# Design review: a minibinder against Paenibacillus RegX3

The surface covered by the binder lay across a helical stretch of the target and its neighboring loops and strands, mixing aromatic and aliphatic side chains with polar ones and several arginines. The target was RegX3, an OmpR-family two-component response regulator from Paenibacillus, and the sequence used may represent a single domain.

Target sequence: MDILSTKPIILDNHCYIDIDQSILMKNGLPFSLSRLELRLLQRLAYNLDETVPLLSIYKFMWLSEENIDLHLLYVYINRVRKKIEDHPRKPRFIISVRGTGYMLRSYSSEKS

Starting minibinder, 63 residues: SEVMELAKVLSDAFDVDMAMAYGVLLEYKDEKQFKKAVKKLAEEYGKDFDEMYEVALKKRKEQ

The predicted pose of the binder on its target:
């Protein structure tokens, strides 16, 4: 996925993210995404279905390389999971890869 | 922070997602809610509640 692309991020047949509108469409219903929530998803979607290191996610969200505070990243992971996951405590879209970072998984046959 | 350090201890000892552990542990307001939070975390990950709770209490005493 081209970083300059504004094509929707397709997660499955019932769930996608409209980047231009900052909206999650889930089961036909729109949910707004904050700026930081959208940036989190954009960074993960740039490497969809691949693990993204914690620091890379953090730097993209806050555009900072100093005084890293990972608790903010975990707060936003939980906020986004509450919006996109059917069961936030059993996530299938935002997956933790222990020791490395997080991955955004897509379950659509039309992945780019 | 003390919640972040506790989450890390539980994550390392029981192979629990850091964001999940942090999020669950961040929201408790008293000891009753804390115990429920650890129980919920143990159940979600198929871990022994008594063992996890003992580790959690030990770490809190150190803080």
């Amino acid at each position: 996925m081209d970083i300059l692309s504004t094509k929707p991020i397709i997660l499955d047949n019932h769930c996608y993210i409209d980047i231009d509108q900052s909206i999650l469409m889930k089961n036909g219903l729109p949910f707004s995404l904050s700026r930081l929530e959208l940036r989190l998803l954009q960074r993960l979607a740039y490497n969809l279905d691949e693990t993204v290191p914690l620091l890379s996610i953090y730097k993209f969200m806050w555009l900072s390389e100093e005084n890293i505070d990972l608790h903010l990243l975990y707060v936003y992971i939980n906020r986004v999971r509450k919006k996109i996951e059917d069961h936030p405590r059993k996530p299938r879209f935002i997956i933790s890869v222990r020791g490395t970072g997080y991955m955004l998984r897509s379950y659509s046959s039309e992945k780019s | 922070s003390e919640v972040m350090e506790l989450a890390k201890v539980l994550s390392d000892a029981f192979d629990v997602d850091m964001a999940m552990a942090y999020g669950v542990l961040l929201e408790y307001k008293d000891e009753k809610q804390f115990k429920k939070a650890v129980k919920k975390l143990a159940e979600e990950y198929g871990k022994d509640f008594d063992e996890m709770y003992e580790v959690a209490l030990k770490k809190r005493k150190e803080q």

Every complex described here was a computed model, and every binding outcome was predicted from those models rather than measured. Each round tested one edit on the incumbent, the best design up to that point.

## 1. M20D

The first edit replaced M20 in binder helix 2 with aspartate. The starting design could not be placed reliably on the target, so the methionine had no assignable partners. Computed binding went down, and the starting design remained the incumbent. The variant's placement was also uncertain, leaving no contacts to explain the loss.

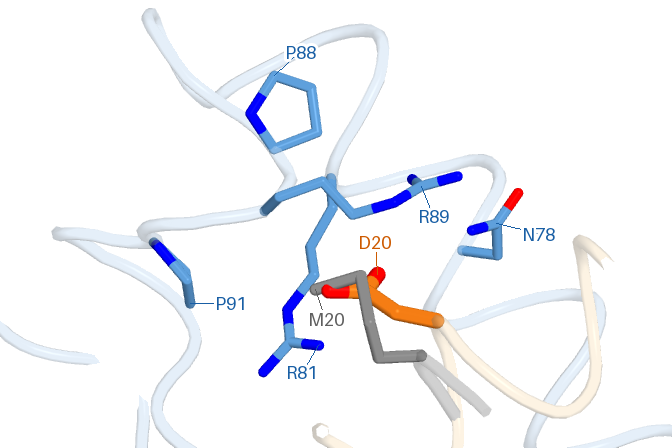
M20D near target N78, R81, P88, R89 and P91, with the old side chain in gray, the new one in orange and target residues in blue. In every panel, a dashed line is a polar contact in that particular model; a bond that most other predictions lack is treated as absent in the text.

## 2. D17L

Binder loop residue D17, whose partners were likewise undefined, became leucine. The variant ranked lower and was dropped. It still had no dependable position on the target, so the cause was unclear.

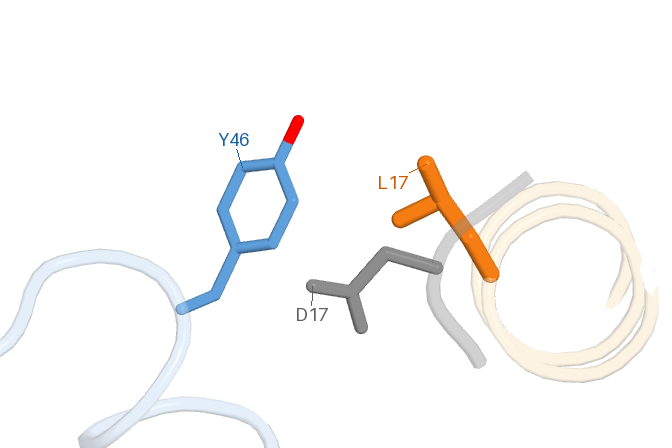
D17L with target Y46, the old binder superimposed on the new pose.

## 3. V55K

In binder helix 4, V55 had no assignable contacts and was changed to lysine. The calculation favored the edit, and it entered the incumbent. K55 made no consistent contact with the target, although contacts elsewhere on the binder could now be assigned. The benefit may have been indirect, through the binder's fold or surface charge.

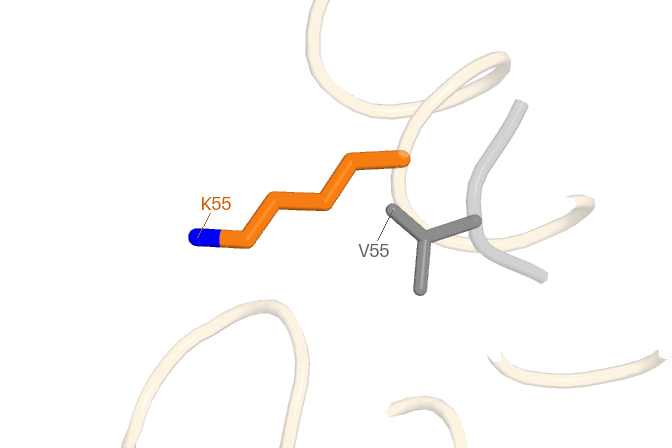
V55K, with the old binder superimposed on the new pose and no target residue near enough to show.

## 4. E44Y

E44 in binder helix 3 rested against target loop residue R89 and was exchanged for tyrosine. Computed binding fell sharply, so E44 stayed. The variant had no reliable placement. An acidic side chain probably suited the positively charged arginine better than a bulky, neutral ring did.

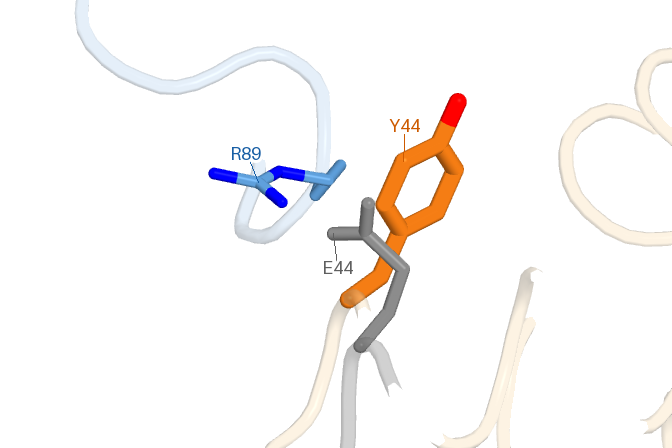
E44Y beside target R89.

## 5. E27D

This edit shortened E27 in binder helix 2, which formed a salt bridge with target R89. The ranking was essentially unchanged, and the incumbent was retained. D27 kept the charge but had no persistent target partner, suggesting that this particular bridge contributed little.

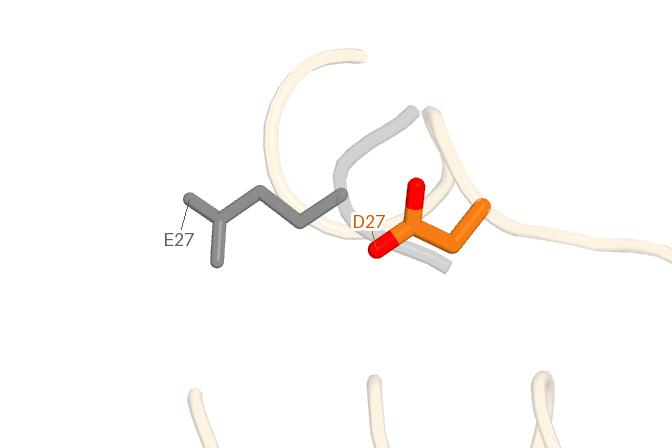
E27D, with the old binder overlaid on the new pose and no target residue within drawing range.

## 6. D15E

Binder loop residue D15, salt-bridged to target R98, was lengthened to glutamate. Computed binding held about level, and the edit was not adopted. E15 made no lasting target contact, so the bridge appeared dispensable, at least while the position remained acidic.

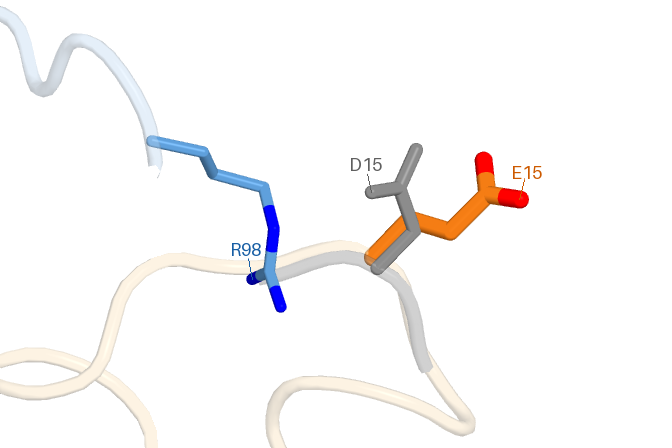
D15E with target R98.

## 7. Y22H

Y22 in binder helix 2 lay against target helical residues H71, Y74 and V75, and was replaced by histidine. The variant ranked higher and became the incumbent. H22 stayed against H71 and Y74, gave up V75 and formed a hydrogen bond to H71. The smaller ring, with its hydrogen-bonding nitrogens, probably gained more from that polar interaction than it lost in nonpolar contact.

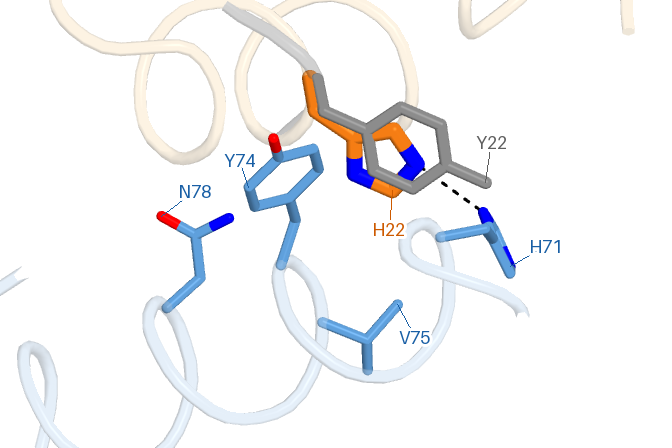
Y22H among target H71, Y74, V75 and N78.

## 8. E44D

Binder E44, still leaning on target R89, was shortened to aspartate. The edit was predicted to improve binding and was carried forward. D44 preserved the close contact with R89 and added a salt bridge to it. Since both residues were acidic, the gain likely came from geometry, with the shorter side chain presenting its carboxylate better to the arginine.

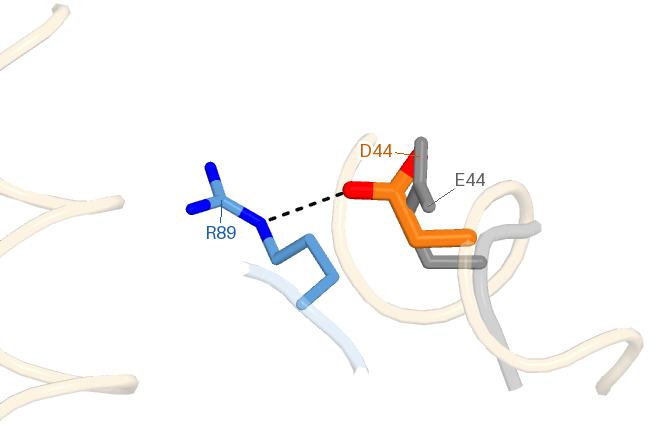
E44D beside target R89.

## 9. A19E

Glutamate replaced A19 in binder helix 2. The alanine nestled against target Y74 and I77, while its backbone hydrogen-bonded to target N78 and Y102. The calculation strongly disfavored the edit, and A19 was kept. The variant lacked a well-defined binding position. A long, charged side chain probably could not fit where a methyl group had allowed the backbone to approach so closely.

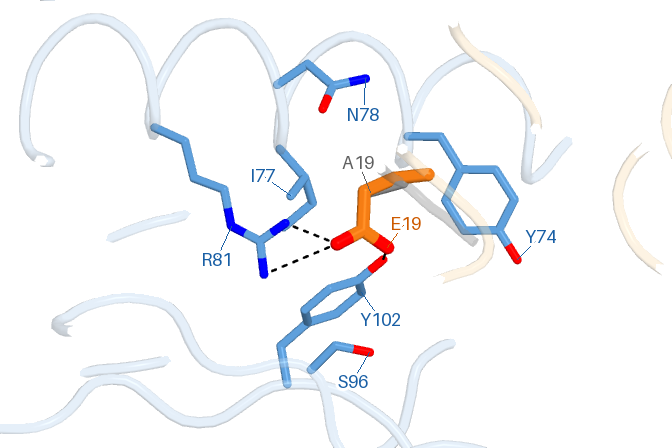
A19E with target Y74, I77, N78, R81, S96 and Y102.

## 10. H22Y

Binder H22, which touched target H71 and Y74 and hydrogen-bonded to H71, was returned to tyrosine with D44 now present. The variant ranked far lower, and histidine stayed. Y22 touched H71 and Y74 and recovered V75, but lacked the hydrogen bond. This supported the inference that polar pairing with H71 mattered more than extra ring surface.

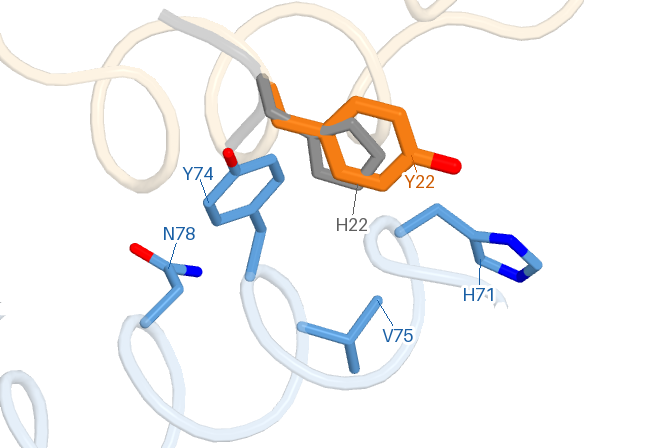
H22Y among target H71, Y74, V75 and N78.

## 11. D15L

Leucine took the place of binder D15, the loop residue paired with target R98. Computed binding dropped steeply, and the edit was discarded. The binder could no longer be positioned with confidence. Glutamate had lost the same bridge without penalty, so the likelier problem was putting a hydrophobic residue in place of an acid, which may have disturbed the loop or its general attraction to this basic surface.

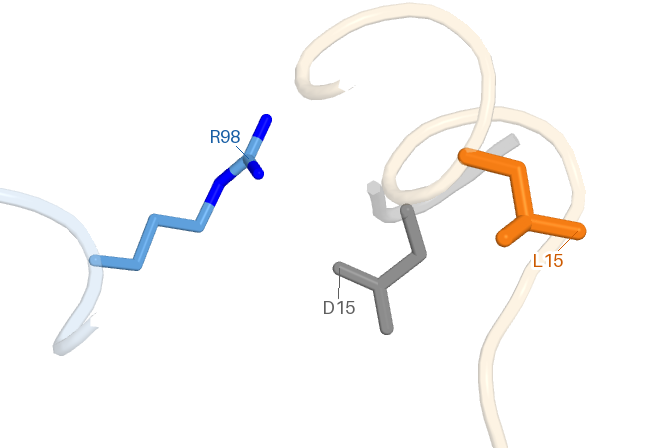
D15L with target R98, the variant superimposed on the earlier design's pose.

## 12. D44I

Binder D44, which contacted target R89 and formed a salt bridge with it, became isoleucine. This was predicted to impair binding severely, and the incumbent stood. No trustworthy arrangement of the complex emerged. Like tyrosine before it, isoleucine removed the negative charge, suggesting that this position needed an acid facing R89.

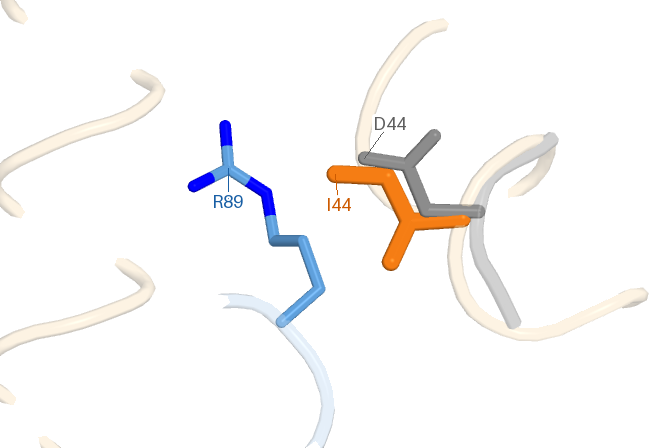
D44I with target R89, the variant overlaid on the earlier design's pose.

## 13. M20N

In the incumbent, binder M20 lay against target loop residues R89 and P91. It was changed to asparagine. Computed binding went down by a wide margin, and methionine was retained.

N20 hydrogen-bonded to target R81 and to the R89 backbone, but other interactions disappeared: binder D17 no longer packed against target Y102, binder E27 lost its bridge to R89, and binder Y45 lost its hydrogen bond to the R89 backbone. Binder K40 also came up against R89, bringing like charges together. The new hydrogen bonds apparently could not offset these shifts and the loss of methionine's nonpolar contact. The earlier result with aspartate, also short and polar, was consistent with that reading.

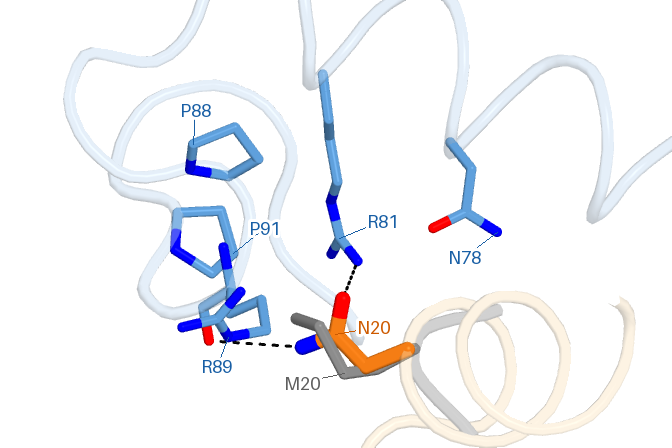
M20N near target N78, R81, P88, R89 and P91.

## 14. K32G

K32, in a binder loop with no regular target partner, was replaced by glycine. The design ranked higher and took over as the incumbent. G32 had no regular partner either, so contacts did not explain the gain. Glycine tolerates backbone angles that strain other residues and may have eased the turn between helices.

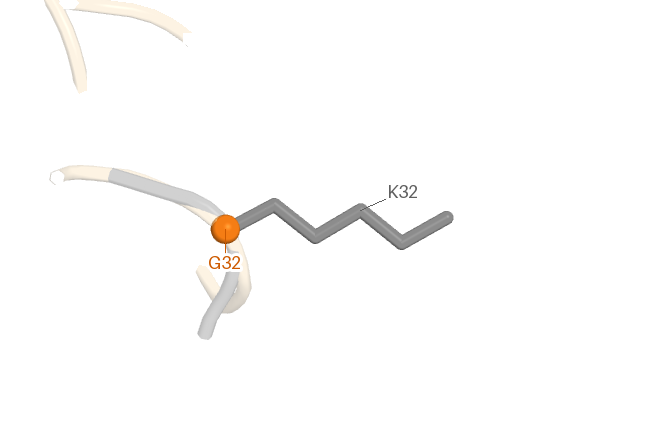
K32G, with no target residue close enough to appear.

## 15. H22Y

With G32 in place, tyrosine was again substituted for binder H22, which lay against target H71 and Y74 and hydrogen-bonded to the former. The calculation disfavored the edit, and H22 remained. As before, tyrosine reached V75 but lost the hydrogen bond. The penalty was smaller than in round 10, but the preference for histidine held in each background tested.

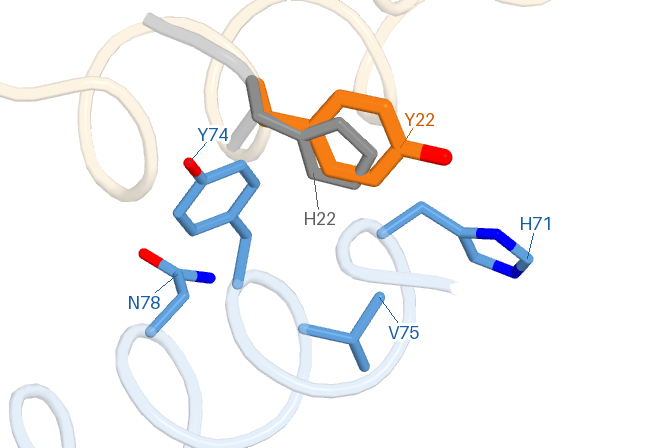
H22Y with target H71, Y74, V75 and N78.

## 16. D17P

Proline replaced binder loop residue D17, which formed a salt bridge with target R81, touched target S96 and Y102, and hydrogen-bonded to Y102. The variant ranked far below the incumbent and was set aside. Its position on the target became uncertain. Proline could supply neither the charge nor the side-chain hydrogen bond, and its ring may have distorted the loop. Leucine had also been disfavored here, though before any contacts could be assigned.

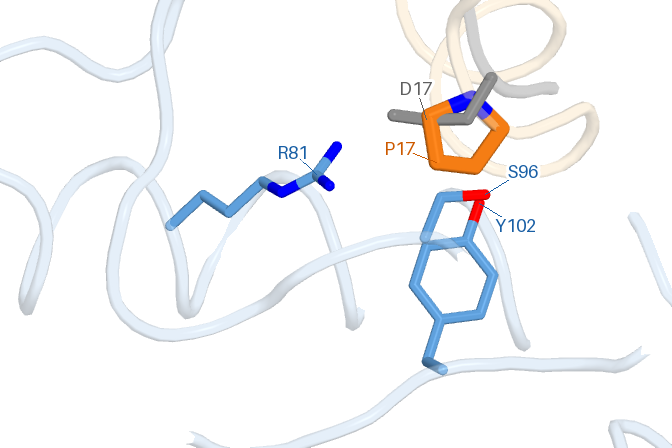
D17P with target R81, S96 and Y102, the variant superimposed on the earlier design's pose.

## The best design

The final incumbent carried V55K, Y22H, E44D and K32G. It ranked far higher than the starting design, and its interface was predicted with confidence.

Final sequence: SEVMELAKVLSDAFDVDMAMAHGVLLEYKDEGQFKKAVKKLAEDYGKDFDEMYEKALKKRKEQ

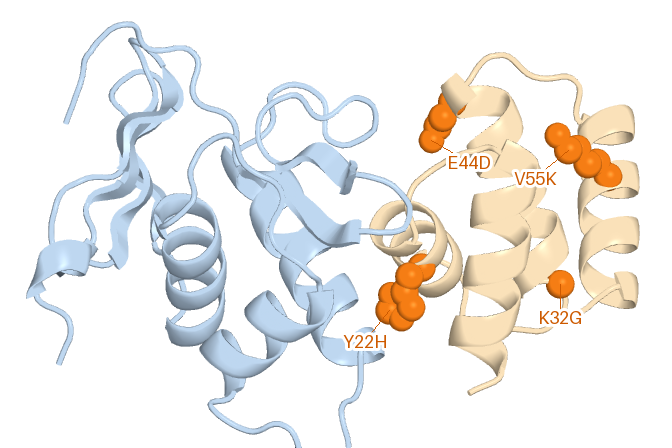
The whole final complex, with the target in pale blue, the binder in pale orange and side chains that differ from the start as orange spheres.

## What the predictions favored

Against the target's helical patch, the predictions favored a close fit by binder helix 2: a small alanine at position 19 against target Y74 and I77, and a histidine at 22 able to hydrogen-bond to target H71. At binder position 20, they preferred a long, nonpolar methionine against target R89 and P91. Binder M4 and M18 also covered target Y74, binder D12 paired with target R98, and binder Y45 engaged target R89, but no edit tested these positions.

Facing the target's arginines, the calculation favored aspartate at binder position 17 for R81, aspartate at 44 for R89, and either acid at 15 near R98. Binder position 27 also tolerated either acid, while K55 and G32 helped without consistently touching the target. The substitutions to avoid, by these predictions, were uncharged hydrophobic or aromatic replacements for the acids at 15, 17 and 44, a long charged side chain at 19, short polar residues at 20, and tyrosine at 22.